# A helical minibinder on a PRC-barrel domain

The starting design is an 85-residue helical minibinder that lays its third helix across the strands and loops of a PRC-barrel domain-containing protein from an uncultured Solirubrobacteraceae bacterium.

Target sequence: MSDFFMFNETIGKRVEEKDDLEGYEVHARDGKVGTVMDVCDRPGESFIVVDTGRWLLSKKVVLPAGVLERVDHDADRIYVDRSRDEIKGAPAFDESFYRKPEYHEELKRHYTEA

Starting binder: SKEKQAEFNAKALKIVALGIAEVIRLGLENDVDAQREIYGGYAGQILNIAIKLFPERYRGKPRLRRQIHKDIIEDLVDILKEILQ

At one end of the interface, binder K61 and R63 form salt bridges with target E22 and D76. In the middle, binder L64, Q67 and I68 cover the patch around target G23 and M37, while D71 meets target K32 and T35. At the far end, binder D75 lies against the target's R54–L56 loop, and several hydrophobic binder residues gather around that loop's W55.

All structures and binding outcomes here are computed, with no measured affinities behind them. Each candidate is built on, and compared with, the best design so far, which I call the reference.

## The periphery and the middle of helix 3

If D31N + E37K is introduced, the prediction is essentially no change in binding. Binder position 31 is in a loop and 37 is in helix 2, and neither keeps a steady contact with the target before or after. That probably explains why even a charge reversal passes unnoticed. The starting design remains the reference.

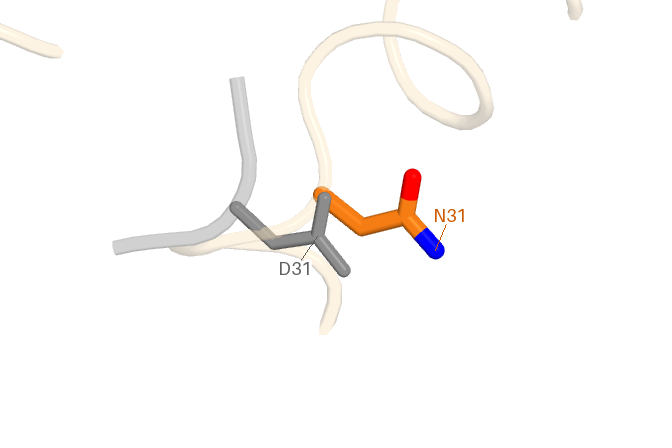
D31N, with no target residue near enough to draw; close-ups show old side chains in gray, new ones in orange and target residues in blue. Here and below, any dashes link polar atoms that lie close in one sampled model; the text counts only contacts that most of the models share.

D71N yields a binder predicted to grip the target more firmly. In helix 3, the aspartate forms a salt bridge with target K32 and a hydrogen bond to T35. The asparagine hydrogen-bonds to both, although binder D75 loses its packing against target L56. A neutral amide may be cheaper to shield from water than a carboxylate, and it can donate hydrogen bonds as well as accept them. D71N is carried forward in the new reference.

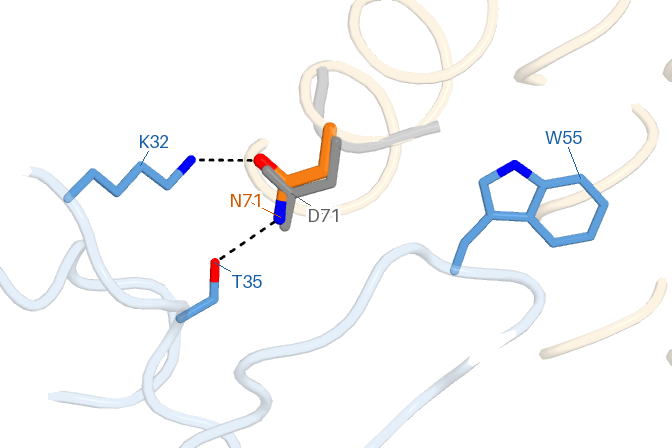
D71N beside target K32, T35 and W55.

## Helix 3, from the M37 patch outward

For the L64N variant, predicted binding deteriorates sharply. Binder L64, early in helix 3, rests on target E22, G23 and M37. With asparagine there, the binder no longer settles into a credible pose, so there are no new contacts to read. My inference is that a shorter, polar side chain cannot supply the nonpolar cover this patch needs.

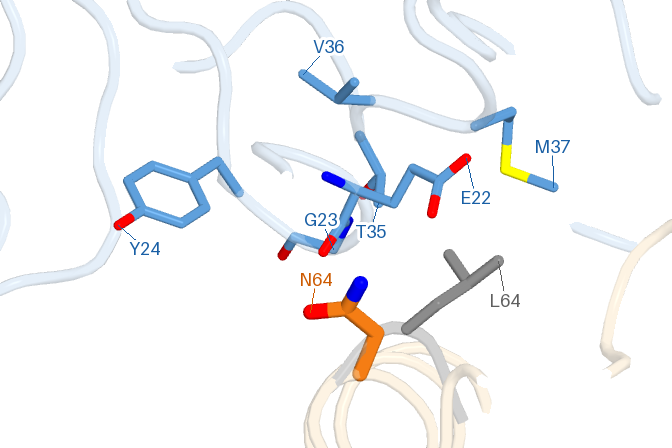
L64N, placed on the reference pose, with target E22, G23 and M37.

L64I is likely detrimental to binding as well. Isoleucine still reaches target E22 and M37 but loses G23. Binder Q67 also leaves G23, instead packing against and hydrogen-bonding to target E25. Since leucine and isoleucine are similarly hydrophobic, shape seems to matter: branching close to the backbone may keep the side chain from lying against the glycine. Leucine stays.

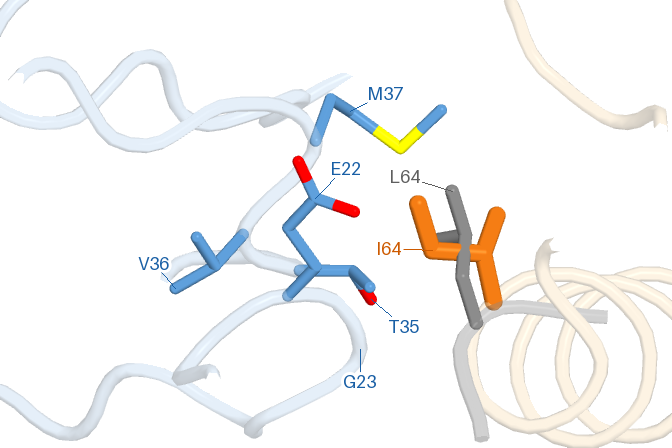
L64I with target E22, G23, T35 and M37.

The D75N + D78E variant is predicted to bind less tightly than the reference. Farther along helix 3, binder D75 packs against target R54 and W55 and hydrogen-bonds to the W55 backbone. N75 keeps only the W55 packing. Binder D78 merely grazes target R54, and E78 has no lasting contact. A hydrogen bond gained between binder Q67 and target E25 does not make up the difference. The losses at 75 look the likelier cause, but the pair cannot be separated.

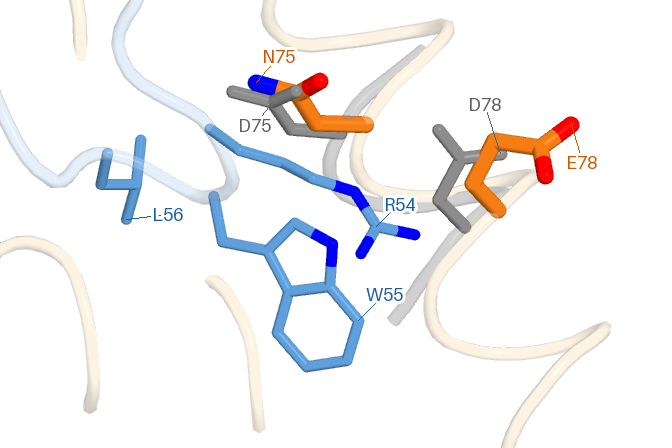
D75N + D78E beside target R54, W55 and L56.

If L64E + K70R is introduced, the expected result is a large impairment, and no reliable pose emerges. Binder K70, in helix 3, only brushes target E25, whereas L64 is central to the packing. Glutamate at 64 would put a negative charge against target M37 and near the acidic E22. That is a plausible culprit, though K70R may contribute.

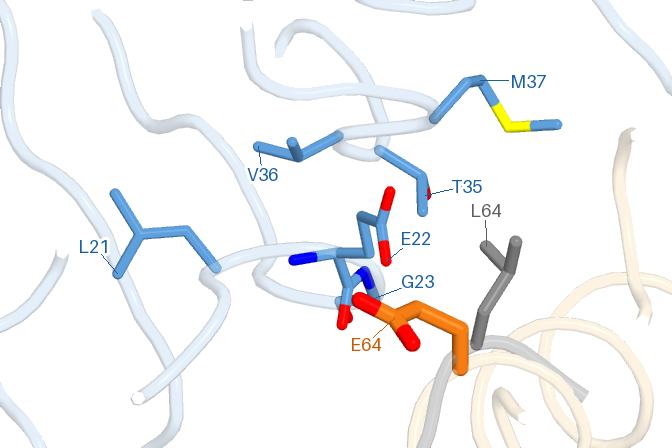
L64E, placed on the reference pose, with target E22, G23 and M37.

## Around the target's R54–L56 loop

I46L yields a binder expected to hold the target about as firmly as the reference does. In helix 2, I46 packs on target W55, while leucine makes only glancing contact. Meanwhile, binder F8 picks up packing against target L56. The two shifts may offset each other, suggesting some freedom in how hydrophobic residues meet this loop. The substitution is not kept.

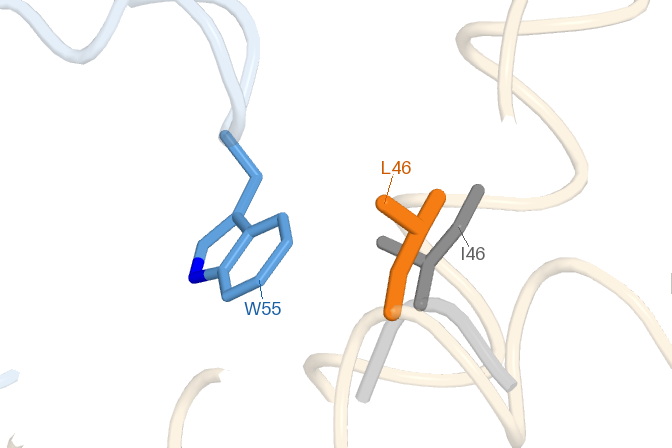
I46L next to target W55.

For the D75K variant, modelled binding falls off steeply. Lysine still packs against target W55, but the hydrogen bond to that residue's backbone is gone, and a positive charge now sits near target R54. Lysine cannot accept a hydrogen bond as aspartate does, and repulsion from the arginine probably adds to the cost.

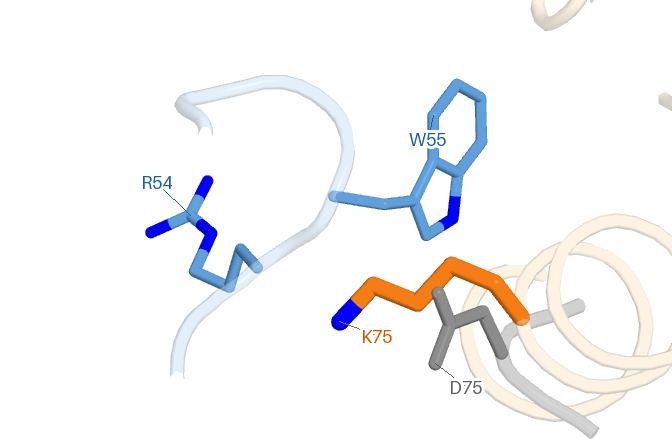
D75K with target R54 and W55.

Q67S + D75F is likely to weaken binding. Binder Q67 packs against target G23, and serine keeps that contact while adding a hydrogen bond to the G23 backbone. F75 spreads over target R54, W55 and L56 but cannot make aspartate's backbone hydrogen bond. Broader packing may be a poor exchange for that polar anchor, although the serine could share the blame.

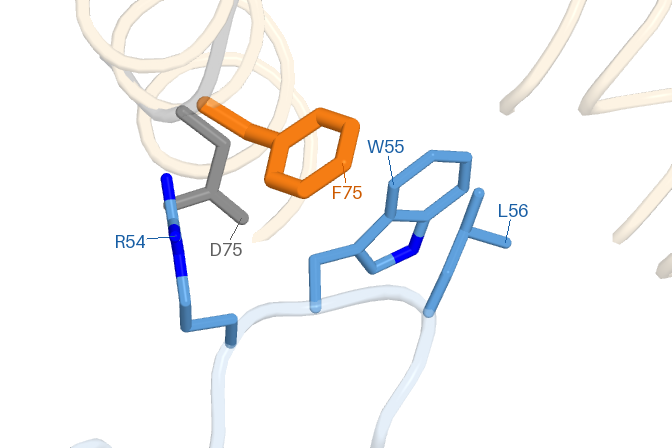
D75F against target R54, W55 and L56.

## The two ends of the helix 3 contact

The R63E variant is predicted to bind far less tightly than the reference, and its placement on the target becomes uncertain. In the reference, R63 at the start of helix 3 forms salt bridges with target D19 and D76, hydrogen-bonds to the backbone of D20 and E22, and packs on G23 and Y24. Arginine's long arm and hydrogen-donating tip suit this acidic corner. Glutamate presumably turns attraction into repulsion and has nothing to donate to backbone carbonyls.

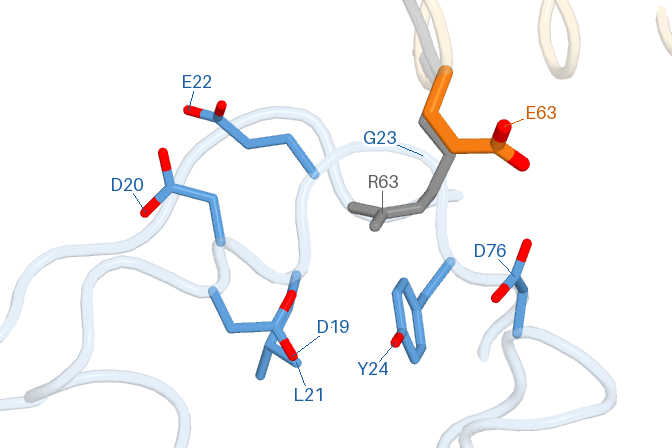
R63E, placed on the reference pose, with target D19, D20, E22, Y24 and D76.

If D75Q is introduced, the computed verdict is weaker binding. The longer glutamine trades aspartate's contacts with target R54 and W55 for packing on L56 and a hydrogen bond to the L56 backbone. A backbone bond to the neighboring residue is apparently not an equal replacement, so the reach of the side chain, its charge, or both may matter.

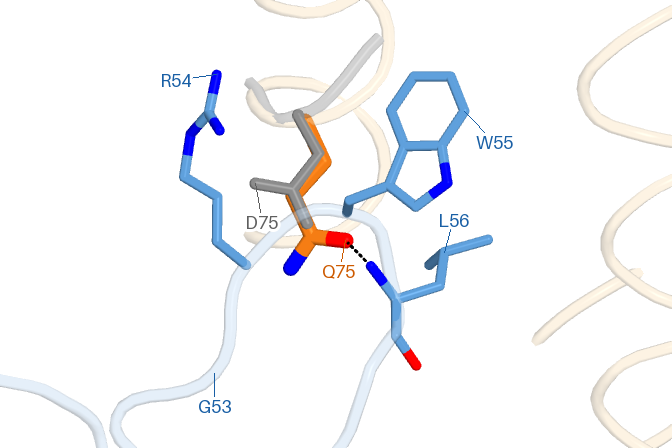
D75Q beside target R54, W55 and L56.

K61P + L64F yields a binder with a much weaker predicted grip and no dependable pose. Binder K61, in the loop before helix 3, packs against target E22 and forms a salt bridge with it. Proline removes the charge and restricts the backbone, while phenylalanine may be too bulky for leucine's place over target G23 and M37. Either substitution could be responsible.

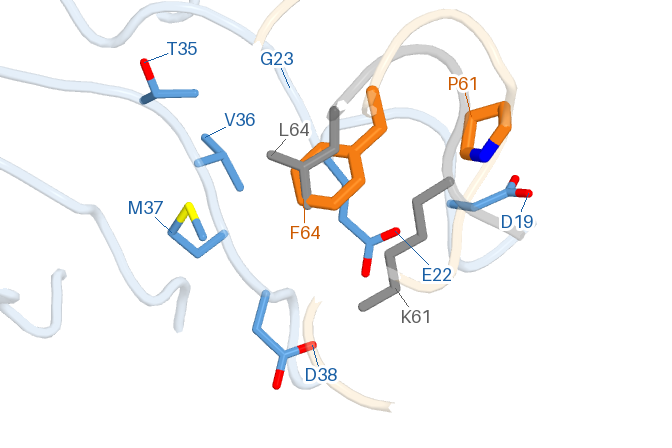
K61P + L64F with target D19, E22, G23 and M37.

For the D75T variant, binding probably deteriorates. Threonine retains packing on target W55 but loses both the R54 contact and the backbone hydrogen bond. Binder Q67 gains packing and a hydrogen bond with target E25, without rescuing the prediction. Every replacement tried at 75 gives up the bond to the W55 backbone, which suggests that a short carboxylate is particularly well placed there.

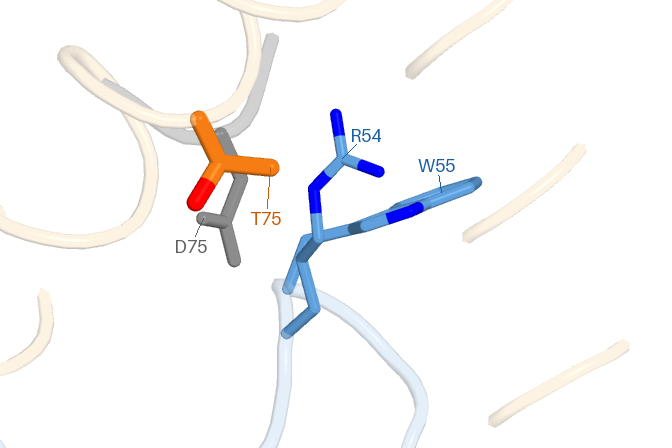
D75T next to target R54 and W55.

## Near target G23 and M37

Y58L + Q67K is likely very damaging to binding. In the reference, the binder's loop residue Y58 makes only marginal contact with target M37, and Q67 rests on G23. The variant has no trustworthy pose, and those modest contacts do not explain so large a drop. Tyrosine might support the binder's own loop, or lysine might fit poorly at 67, but this candidate cannot tell us which.

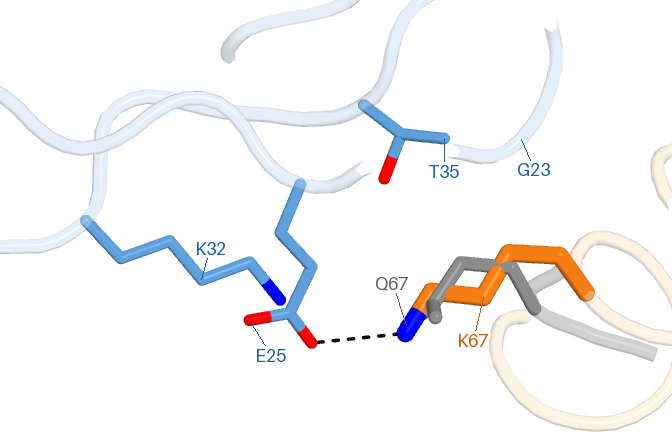
Q67K with target G23, E25, K32 and T35.

The Q67R variant is predicted to bind less tightly than the reference. Arginine keeps the packing on target G23, adds a hydrogen bond to its backbone and forms a salt bridge with target E25. On paper that looks attractive, and the contacts do not account for the result. Confining a long, charged side chain may simply cost more than it returns. Glutamine stays.

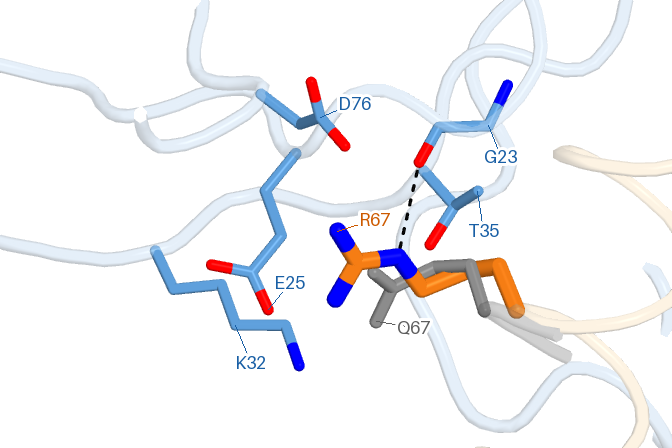
Q67R with target G23, E25, K32 and D76.

If N9L + R57Q is introduced, predicted binding improves. Binder position 9, in helix 1, only skims target L56 as either asparagine or leucine. In the binder's loop, R57 packs on target M37 but sits near the positive charge of target K60. Q57 keeps the packing, removes the like-charge pairing and adds a hydrogen bond to the M37 backbone. That is the more visible explanation, but leucine could also help, perhaps by stabilizing helix 1. Both substitutions are kept.

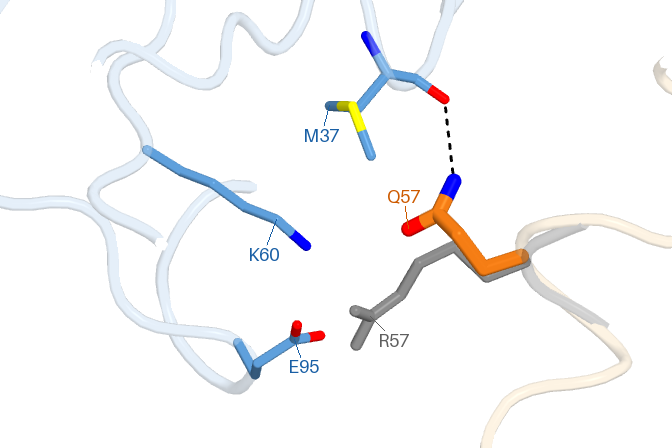
R57Q with target M37, K60 and E95.

## The interface as a whole

The best design overall is N9L + R57Q + D71N, which is predicted to bind far better than the starting design and has a confidently modelled interface.

Final binder: SKEKQAEFLAKALKIVALGIAEVIRLGLENDVDAQREIYGGYAGQILNIAIKLFPEQYRGKPRLRRQIHKNIIEDLVDILKEILQ

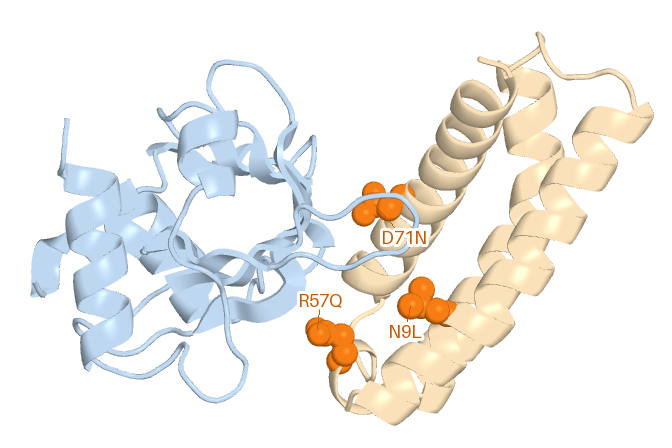
The final complex, with the target in pale blue, the binder in pale orange and side chains that differ from the start as orange spheres.

For this target, the predictions favor a binder anchored along helix 3. They favor arginine at binder position 63, hydrogen-bonding to the backbone of target D20 and E22, and leucine at 64, covering target G23 and M37. At 75 they favor aspartate, which reaches the target's W55 backbone next to R54. Binder K61 pairs with target E22 and I68 packs on M37, although neither is tested alone.

Around those anchors, the predictions favor neutral amides: asparagine at 71 and glutamine at 67 near target T35, and glutamine at 57 by M37, the last supported only together with N9L. They argue against a negative charge at 63, a polar or beta-branched residue at 64, arginine at 67, and any replacement tried at 75, especially lysine facing target R54.